Scientist: What makes this site hard to bind? The target is an AMP-dependent synthetase/ligase domain-containing protein from Pentapetalae, and the binder is a nanobody.

Colleague: The site is chemically mixed. One target helix offers greasy L118 and Y119, but polar Q114, S117, H121 and Q122 surround them, and R120 adds positive charge. Nearby lie D100 and N101, then G102 and L103 in a loop. A binder has to cover the greasy part without stranding the polar groups.

Scientist: Here are the sequences, each numbered sequentially along the chain, not by an antibody scheme.
Target: MILSGENVEPSVIEEAAMRSSLIQQIVVIGQDQRRLGAIIVPNREEVSLEAKKLMSSSSSIQETEAVKKILREELRKWTWDCSFQVNGPVLVVEEAFTVDNGLMTPTMKVKRDQVSSLYRHQIEELYK
Starting nanobody: EVQLVESGGGLVQAGGSLRLSCVASGIILRLAPMAWYRQPPGNERDWVATILQNATTYADSVKGRFTVSRDNAKNTLYLQMNSLEPEDTATYYCWDDTREIWGQGTLVTVSS

Colleague: Keep in mind that every structure and effect we discuss is a structural model's prediction, plausible but not confirmed by experiment.

Scientist: The starting design is our first template. In trial 1, Q53->H changes a CDR2 residue that rests against the target's G102. What happens?

Colleague: Predicted affinity is about unchanged, so Q53 stays in the template. H53 still touches G102 and adds an H-bond to the target's Q114, but the binder's framework Y37 loses its H-bond to H121. The gain and the loss may roughly cancel.

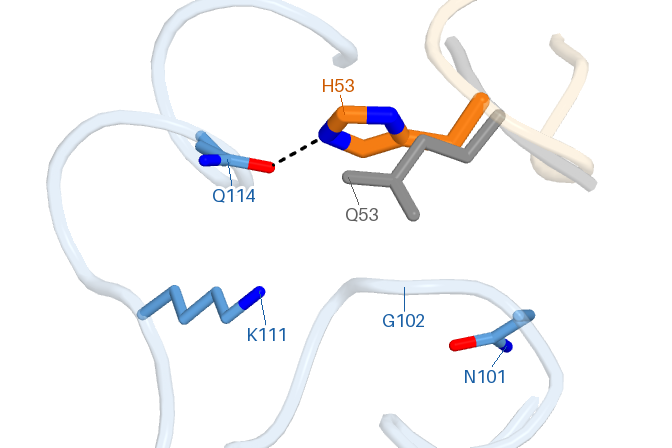
Q53->H in close-up, with the old side chain in gray, the new one in orange and target residues N101, G102, K111 and Q114 in blue. Throughout, dashed lines are the polar contacts of just the one model drawn; the discussion ignores those that don't recur across predictions.

Scientist: Trial 2 is L52->F, also in CDR2. L52 lies against the target's Q114. Does an aromatic ring work there?

Colleague: The substitution is disfavored by the calculation, and L52 stays. With F52, the model no longer settles on a reliable placement, so there are no new contacts to read. The ring is bulkier than leucine and may not fit.

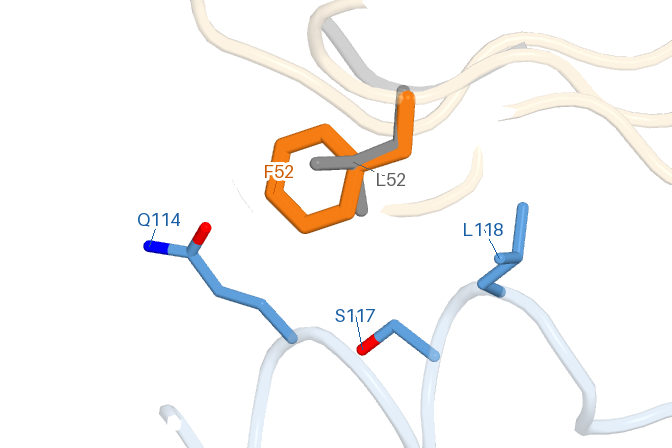
L52->F in close-up, with target residues Q114, S117 and L118.

Scientist: Trial 3 is A55->R. This small CDR2 residue touches the target's N101, L103 and L118. What does a long, charged side chain do?

Colleague: It is predicted to bind worse, and A55 is kept. Again the model gives no dependable pose. Arginine is probably too large, and too polar, for a spot where alanine meets two leucines.

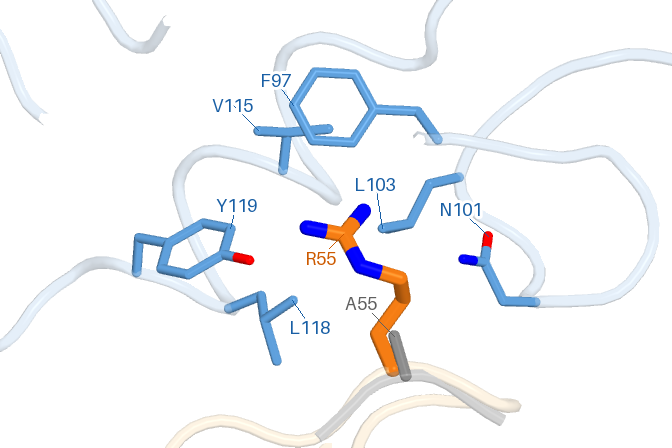
A55->R, laid onto the earlier design's pose, with target residues F97, N101, L103, V115, L118 and Y119.

Scientist: Trial 4 tries A55->Q, which is long and polar but uncharged. The contacts at stake are the same three.

Colleague: Predicted affinity decreases here too, so the template is unchanged. The placement is uncertain once more. Since Q55 carries no charge, size and polarity look like the likelier problem.

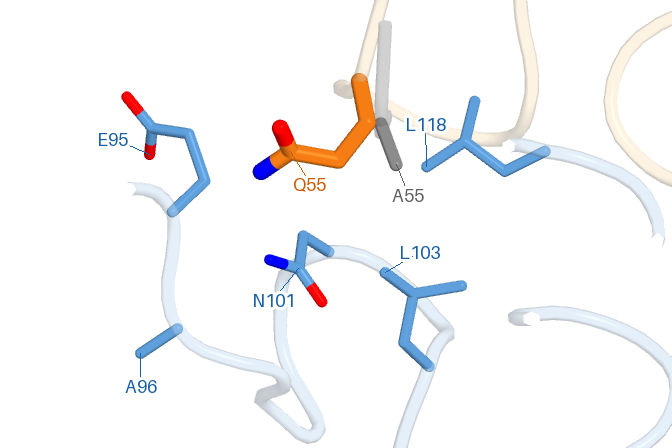
A55->Q in close-up, with target residues E95, A96, N101, L103 and L118.

Scientist: Trial 5 returns to position 53 with Q53->L. Glutamine touches only G102 there. What does a greasy side chain of similar size do?

Colleague: This one is favored by the calculation, and L53 enters the template. It keeps the contact with G102, while Y37 loses its H-bond to H121. The contact list doesn't show a clear gain; perhaps leucine pays less than glutamine for being partly buried.

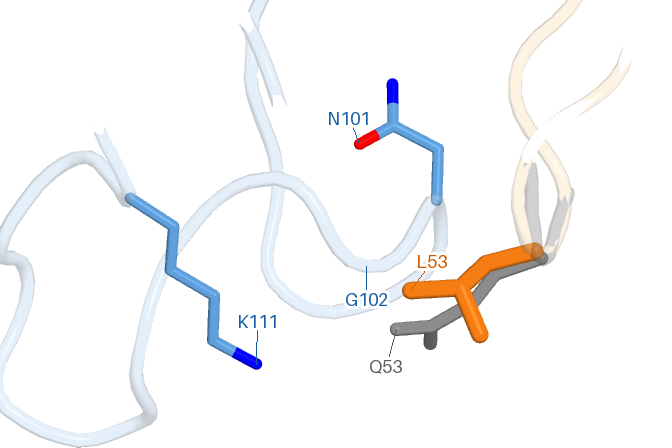
Q53->L in close-up, with target residues N101, G102 and K111.

Scientist: Trial 6 goes smaller at position 55, with A55->G. Alanine still touches N101, L103 and L118. Is less side chain any easier to place?

Colleague: No, it is predicted to bind far worse, and A55 stays. The model finds no trustworthy pose. Glycine lacks alanine's methyl group, so it has nothing to offer the two leucines, and it also makes the loop more flexible.

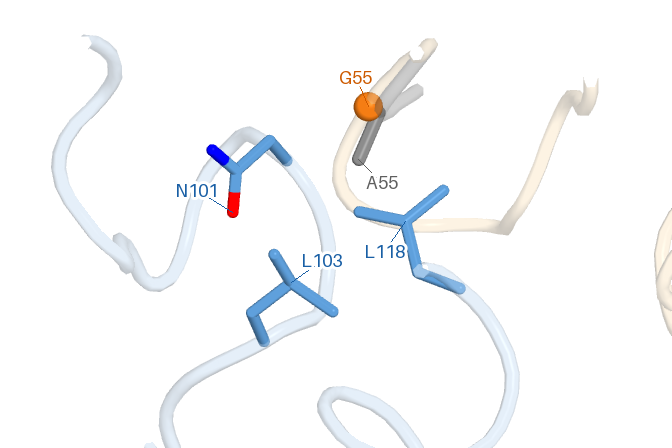
A55->G, laid onto the earlier design's pose, with target residues N101, L103 and L118.

Scientist: Trial 7 moves to CDR1 with I28->D. I28 has no lasting contact with the target. Can a substitution there matter?

Colleague: The model says it can: predicted affinity increases, and D28 joins L53 in the template. Yet D28 doesn't hold any target residue either, so the contacts leave the gain unexplained.

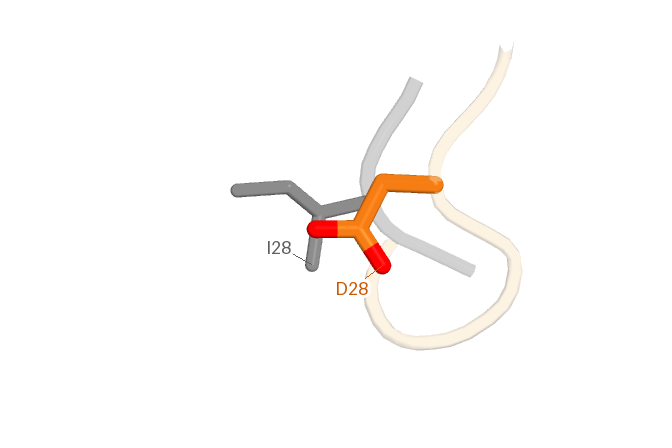
I28->D in close-up, with no target residue near enough to be drawn.

Scientist: Trial 8 is P33->L, also in CDR1. P33 only grazes the target's S117. Would a longer greasy residue reach more?

Colleague: It does reach more, but it is predicted to bind worse, so P33 remains. L33 now sits firmly against S117, while the binder's L52 loses its contact with L118. Swapping a greasy partner for a polar one may be a poor trade.

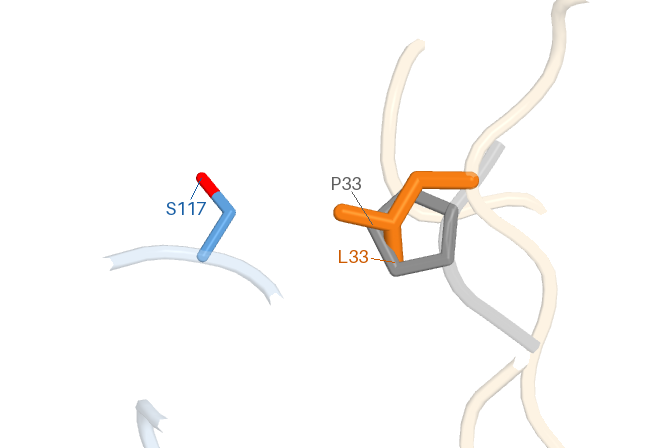
P33->L in close-up, with target residue S117.

Scientist: Trial 9 is T57->S in CDR2. T57 touches the target's L118 and Y119 and H-bonds to Q122. Serine keeps the hydroxyl but drops the methyl. Is that enough?

Colleague: Apparently not. The calculation disfavors it, and T57 is retained. S57 still touches L118 and Y119, but its H-bond goes to the backbone of L118 instead of to Q122. The missing methyl may cost some greasy contact.

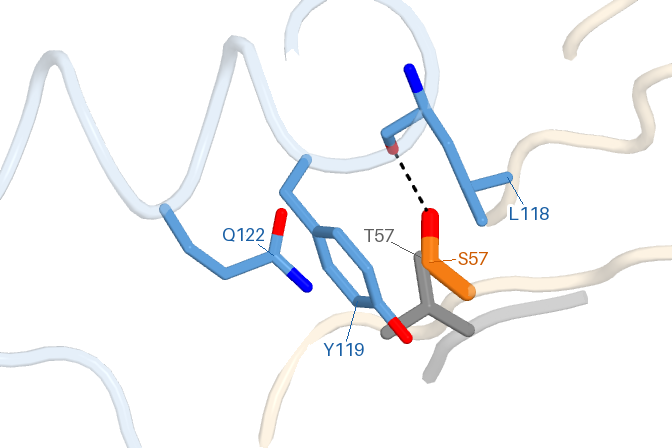
T57->S in close-up, with target residues L118, Y119 and Q122.

Scientist: Trial 10 makes the same exchange at another CDR2 position, T50->S. T50 rests against L118.

Colleague: Predicted affinity falls, and T50 stays. S50 has only a faint touch on L118 and H121, and A55 loses its own contact with L118, although the binder's D97 gains contact with R120. Without the methyl, serine probably covers L118 less well.

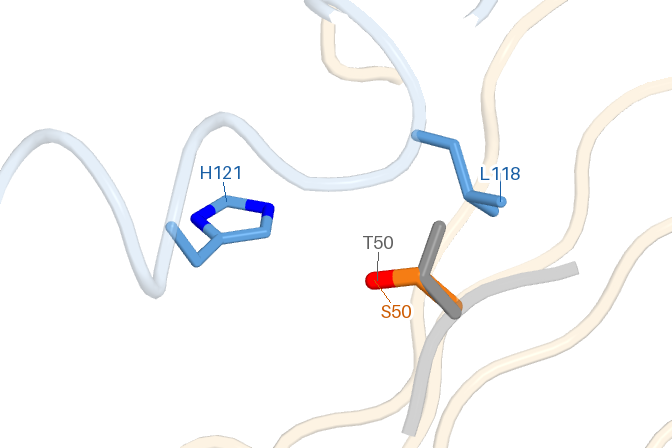
T50->S in close-up, with target residues L118 and H121.

Scientist: Trial 11 repeats A55->G, now with D28 in the template as well as L53. A55 has the same three target contacts as before. Does the new background change the answer?

Colleague: It doesn't: the substitution is again predicted to bind far worse, and A55 is kept. The pose is unreliable here too. That fits the earlier inference that the methyl group matters.

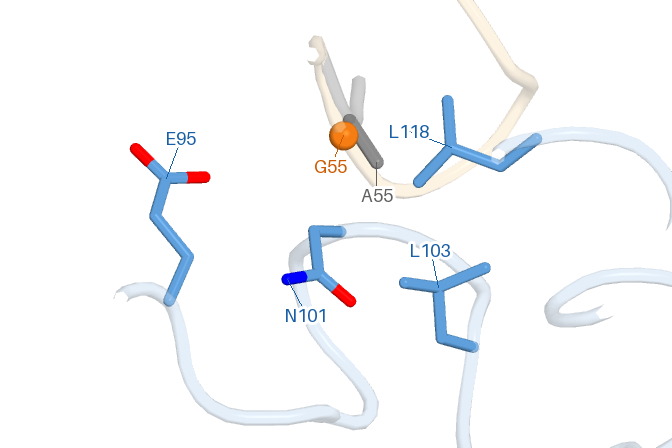
A55->G, laid onto the earlier design's pose, with target residues E95, N101, L103 and L118.

Scientist: Trial 12 is E100->K in CDR3, which reverses a charge. The binder's E100 has no steady partner on the target. What follows?

Colleague: A large predicted improvement, so K100 joins L53 and D28 in the template. The new contact is puzzling, because K100 sits near the target's R120, and two positive charges should repel. The contacts therefore don't account for the gain.

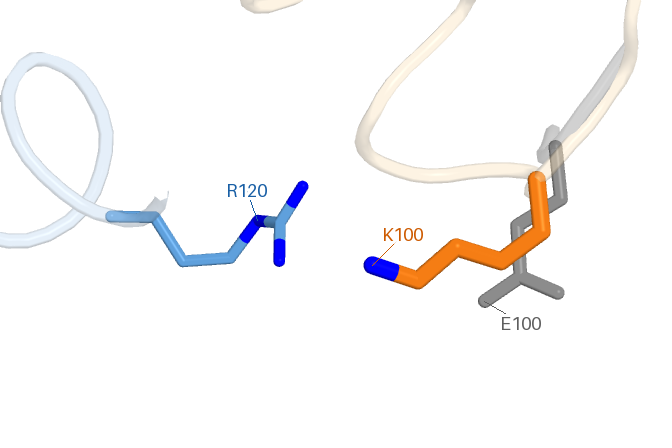
E100->K in close-up, with target residue R120.

Scientist: Trial 13 is T50->V. Threonine touches L118, and valine has a similar shape but no hydroxyl. Does the greasier version suit L118?

Colleague: It is strongly disfavored by the calculation, so T50 stays. V50 still touches L118, and Y37 regains both its contact and its H-bond with H121. However, the backbone H-bond between the binder's N54 and the target's N101 disappears, and K100 is no longer near R120. Losing the hydroxyl may leave a polar need unmet.

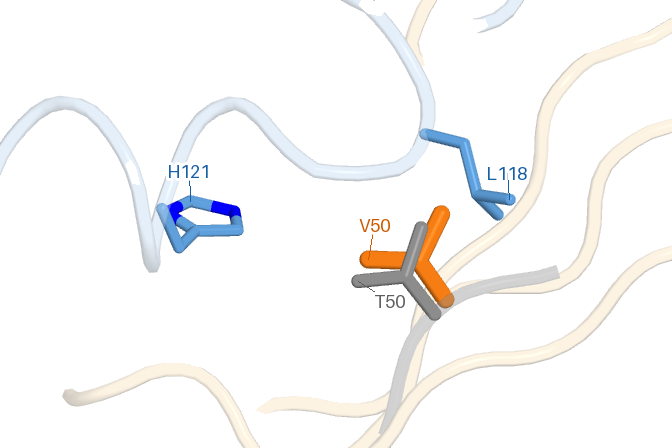
T50->V in close-up, with target residues L118 and H121.

Scientist: Trial 14 is L53->W. L53 lies against G102. Is a larger greasy residue better still?

Colleague: Far from it: predicted affinity drops sharply, and L53 holds its place. W53 does keep the contact with G102, but N54 loses its backbone H-bond to N101. Tryptophan's bulk may disturb the neighboring loop.

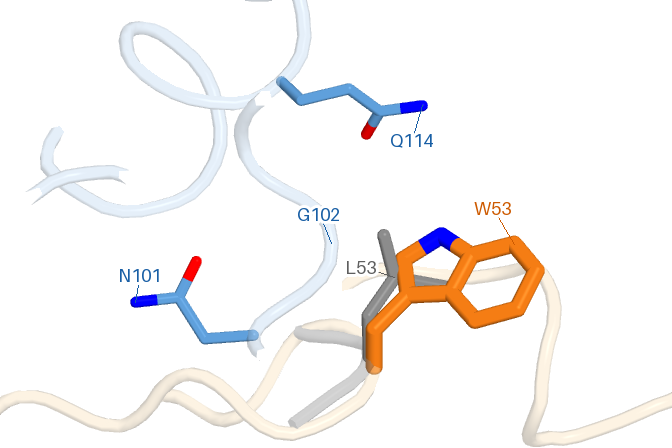
L53->W in close-up, with target residues N101, G102 and Q114.

Scientist: Trial 15 is I51->G in CDR2. I51 has only a slight brush with L118, so is it dispensable?

Colleague: Not according to the model, which predicts much worse binding; I51 remains. G51 touches nothing steadily. P33 gains contact with S117, and T57 gains an H-bond to the backbone of L118, but L52 loses L118 and N54 loses its backbone H-bond to N101. Glycine's flexibility may loosen CDR2.

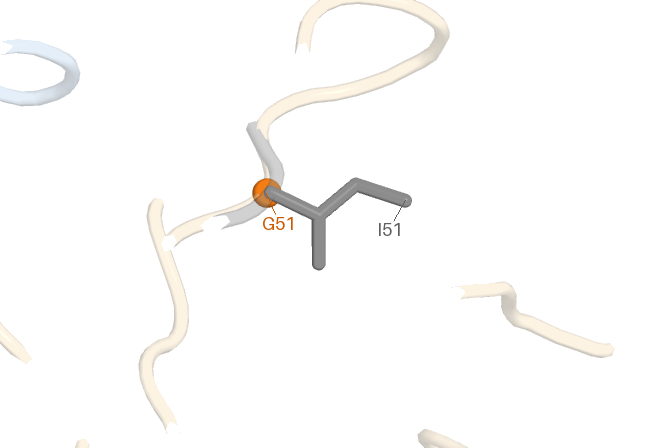
I51->G in close-up, with no target residue near enough to be drawn.

Scientist: Trial 16 is D97->G in CDR3. The binder's D97 forms a salt bridge with the target's R120. What does removing it cost?

Colleague: The variant is predicted to bind worse, so D97 stays. G97 has no steady contact with the target. The simplest inference is that R120 loses its negatively charged partner.

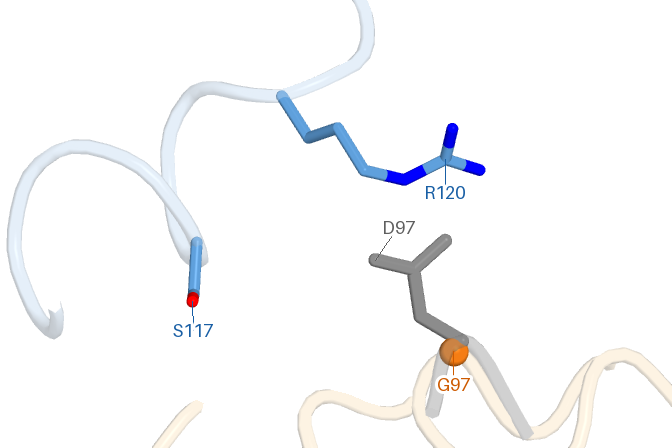
D97->G in close-up, with target residues S117 and R120.

Scientist: Trial 17 is A55->V, which adds only a little greasy bulk where alanine meets N101, L103 and L118.

Colleague: Even that is predicted to bind far worse, and A55 is kept. The model can't place the variant with confidence. Valine is greasy, so polarity isn't the issue here; the space is probably too tight.

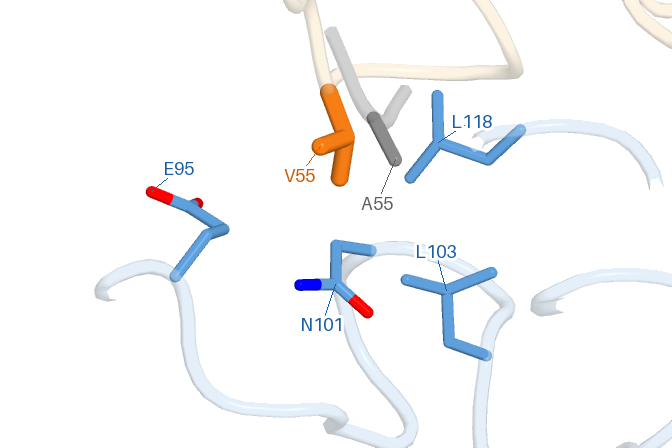
A55->V in close-up, with target residues E95, N101, L103 and L118.

Scientist: Trial 18 is T57->N. Threonine touches L118 and Y119 and H-bonds to Q122. Could asparagine do more?

Colleague: It makes more contacts, yet predicted affinity decreases, and T57 stays. N57 keeps all of those and adds an H-bond to the backbone of L118, while P33 gains contact with S117. The contacts don't explain the loss, though asparagine, like serine, lacks threonine's methyl.

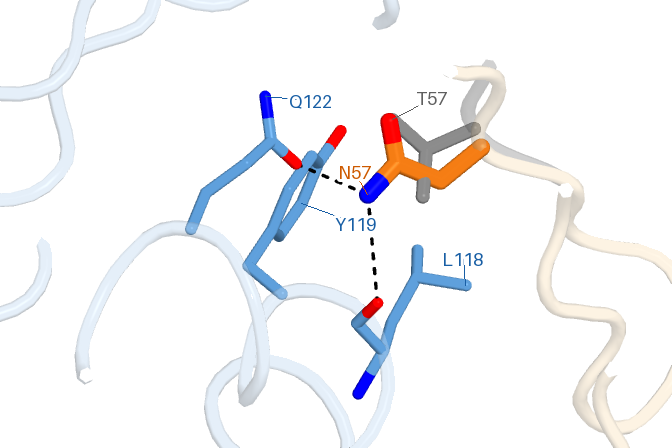
T57->N in close-up, with target residues L118, Y119 and Q122.

Scientist: Trial 19 is L53->P. Does a rigid residue work where leucine touches G102?

Colleague: It is heavily disfavored by the calculation, so L53 remains. P53 loses G102, N54 loses its backbone H-bond to N101, and A55 lets go of N101 and L103. Proline's rigid ring probably reshapes the loop.

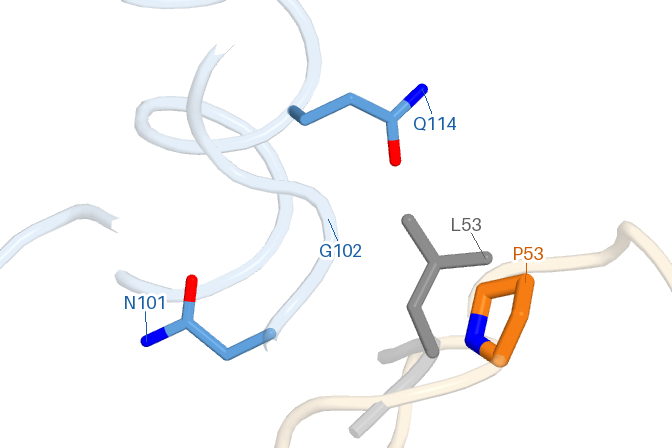
L53->P in close-up, with target residues N101, G102 and Q114.

Scientist: So which design comes out on top?

Colleague: The template with Q53->L, I28->D and E100->K, which is predicted to bind far better than the start.
Best design: EVQLVESGGGLVQAGGSLRLSCVASGIDLRLAPMAWYRQPPGNERDWVATILLNATTYADSVKGRFTVSRDNAKNTLYLQMNSLEPEDTATYYCWDDTRKIWGQGTLVTVSS

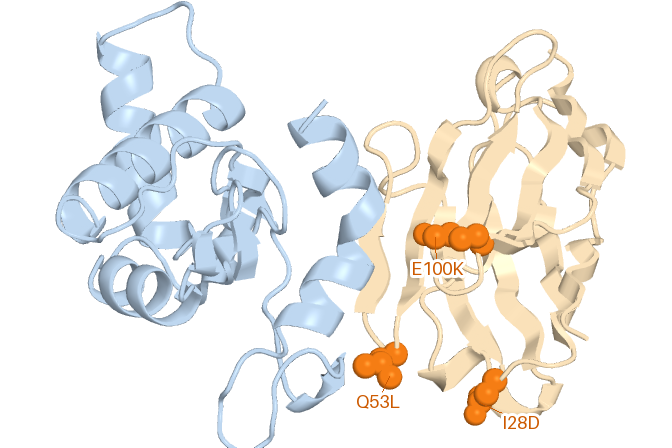
The whole complex, with the target in pale blue, the binder in pale orange and the side chains that differ from the start as orange spheres.

Scientist: What does this target want from a binder?

Colleague: Mostly a closely fitted CDR2. The predictions favor alanine at 55, against N101, L103 and L118: glycine, valine, glutamine and arginine all do worse. They favor threonine at 50 and 57, where a small side chain with both a methyl and a hydroxyl serves L118 and its neighbors. At 53, leucine beats glutamine, while tryptophan and proline are poor and histidine brings no gain over glutamine. Leucine at 52 is preferred to phenylalanine, and isoleucine at 51 to glycine.

Scientist: And outside CDR2?

Colleague: Keep a negative charge at 97 to pair with R120, and proline at 33 rather than leucine. The framework's W47 covers H121 and Q122, but it was never varied. D28 and K100 are each favored for reasons the contacts don't reveal, so treat them as leads, not rules. What to avoid is extra bulk at 52, 53 or 55, glycine at 51 or 55, and judging a substitution by its number of contacts alone.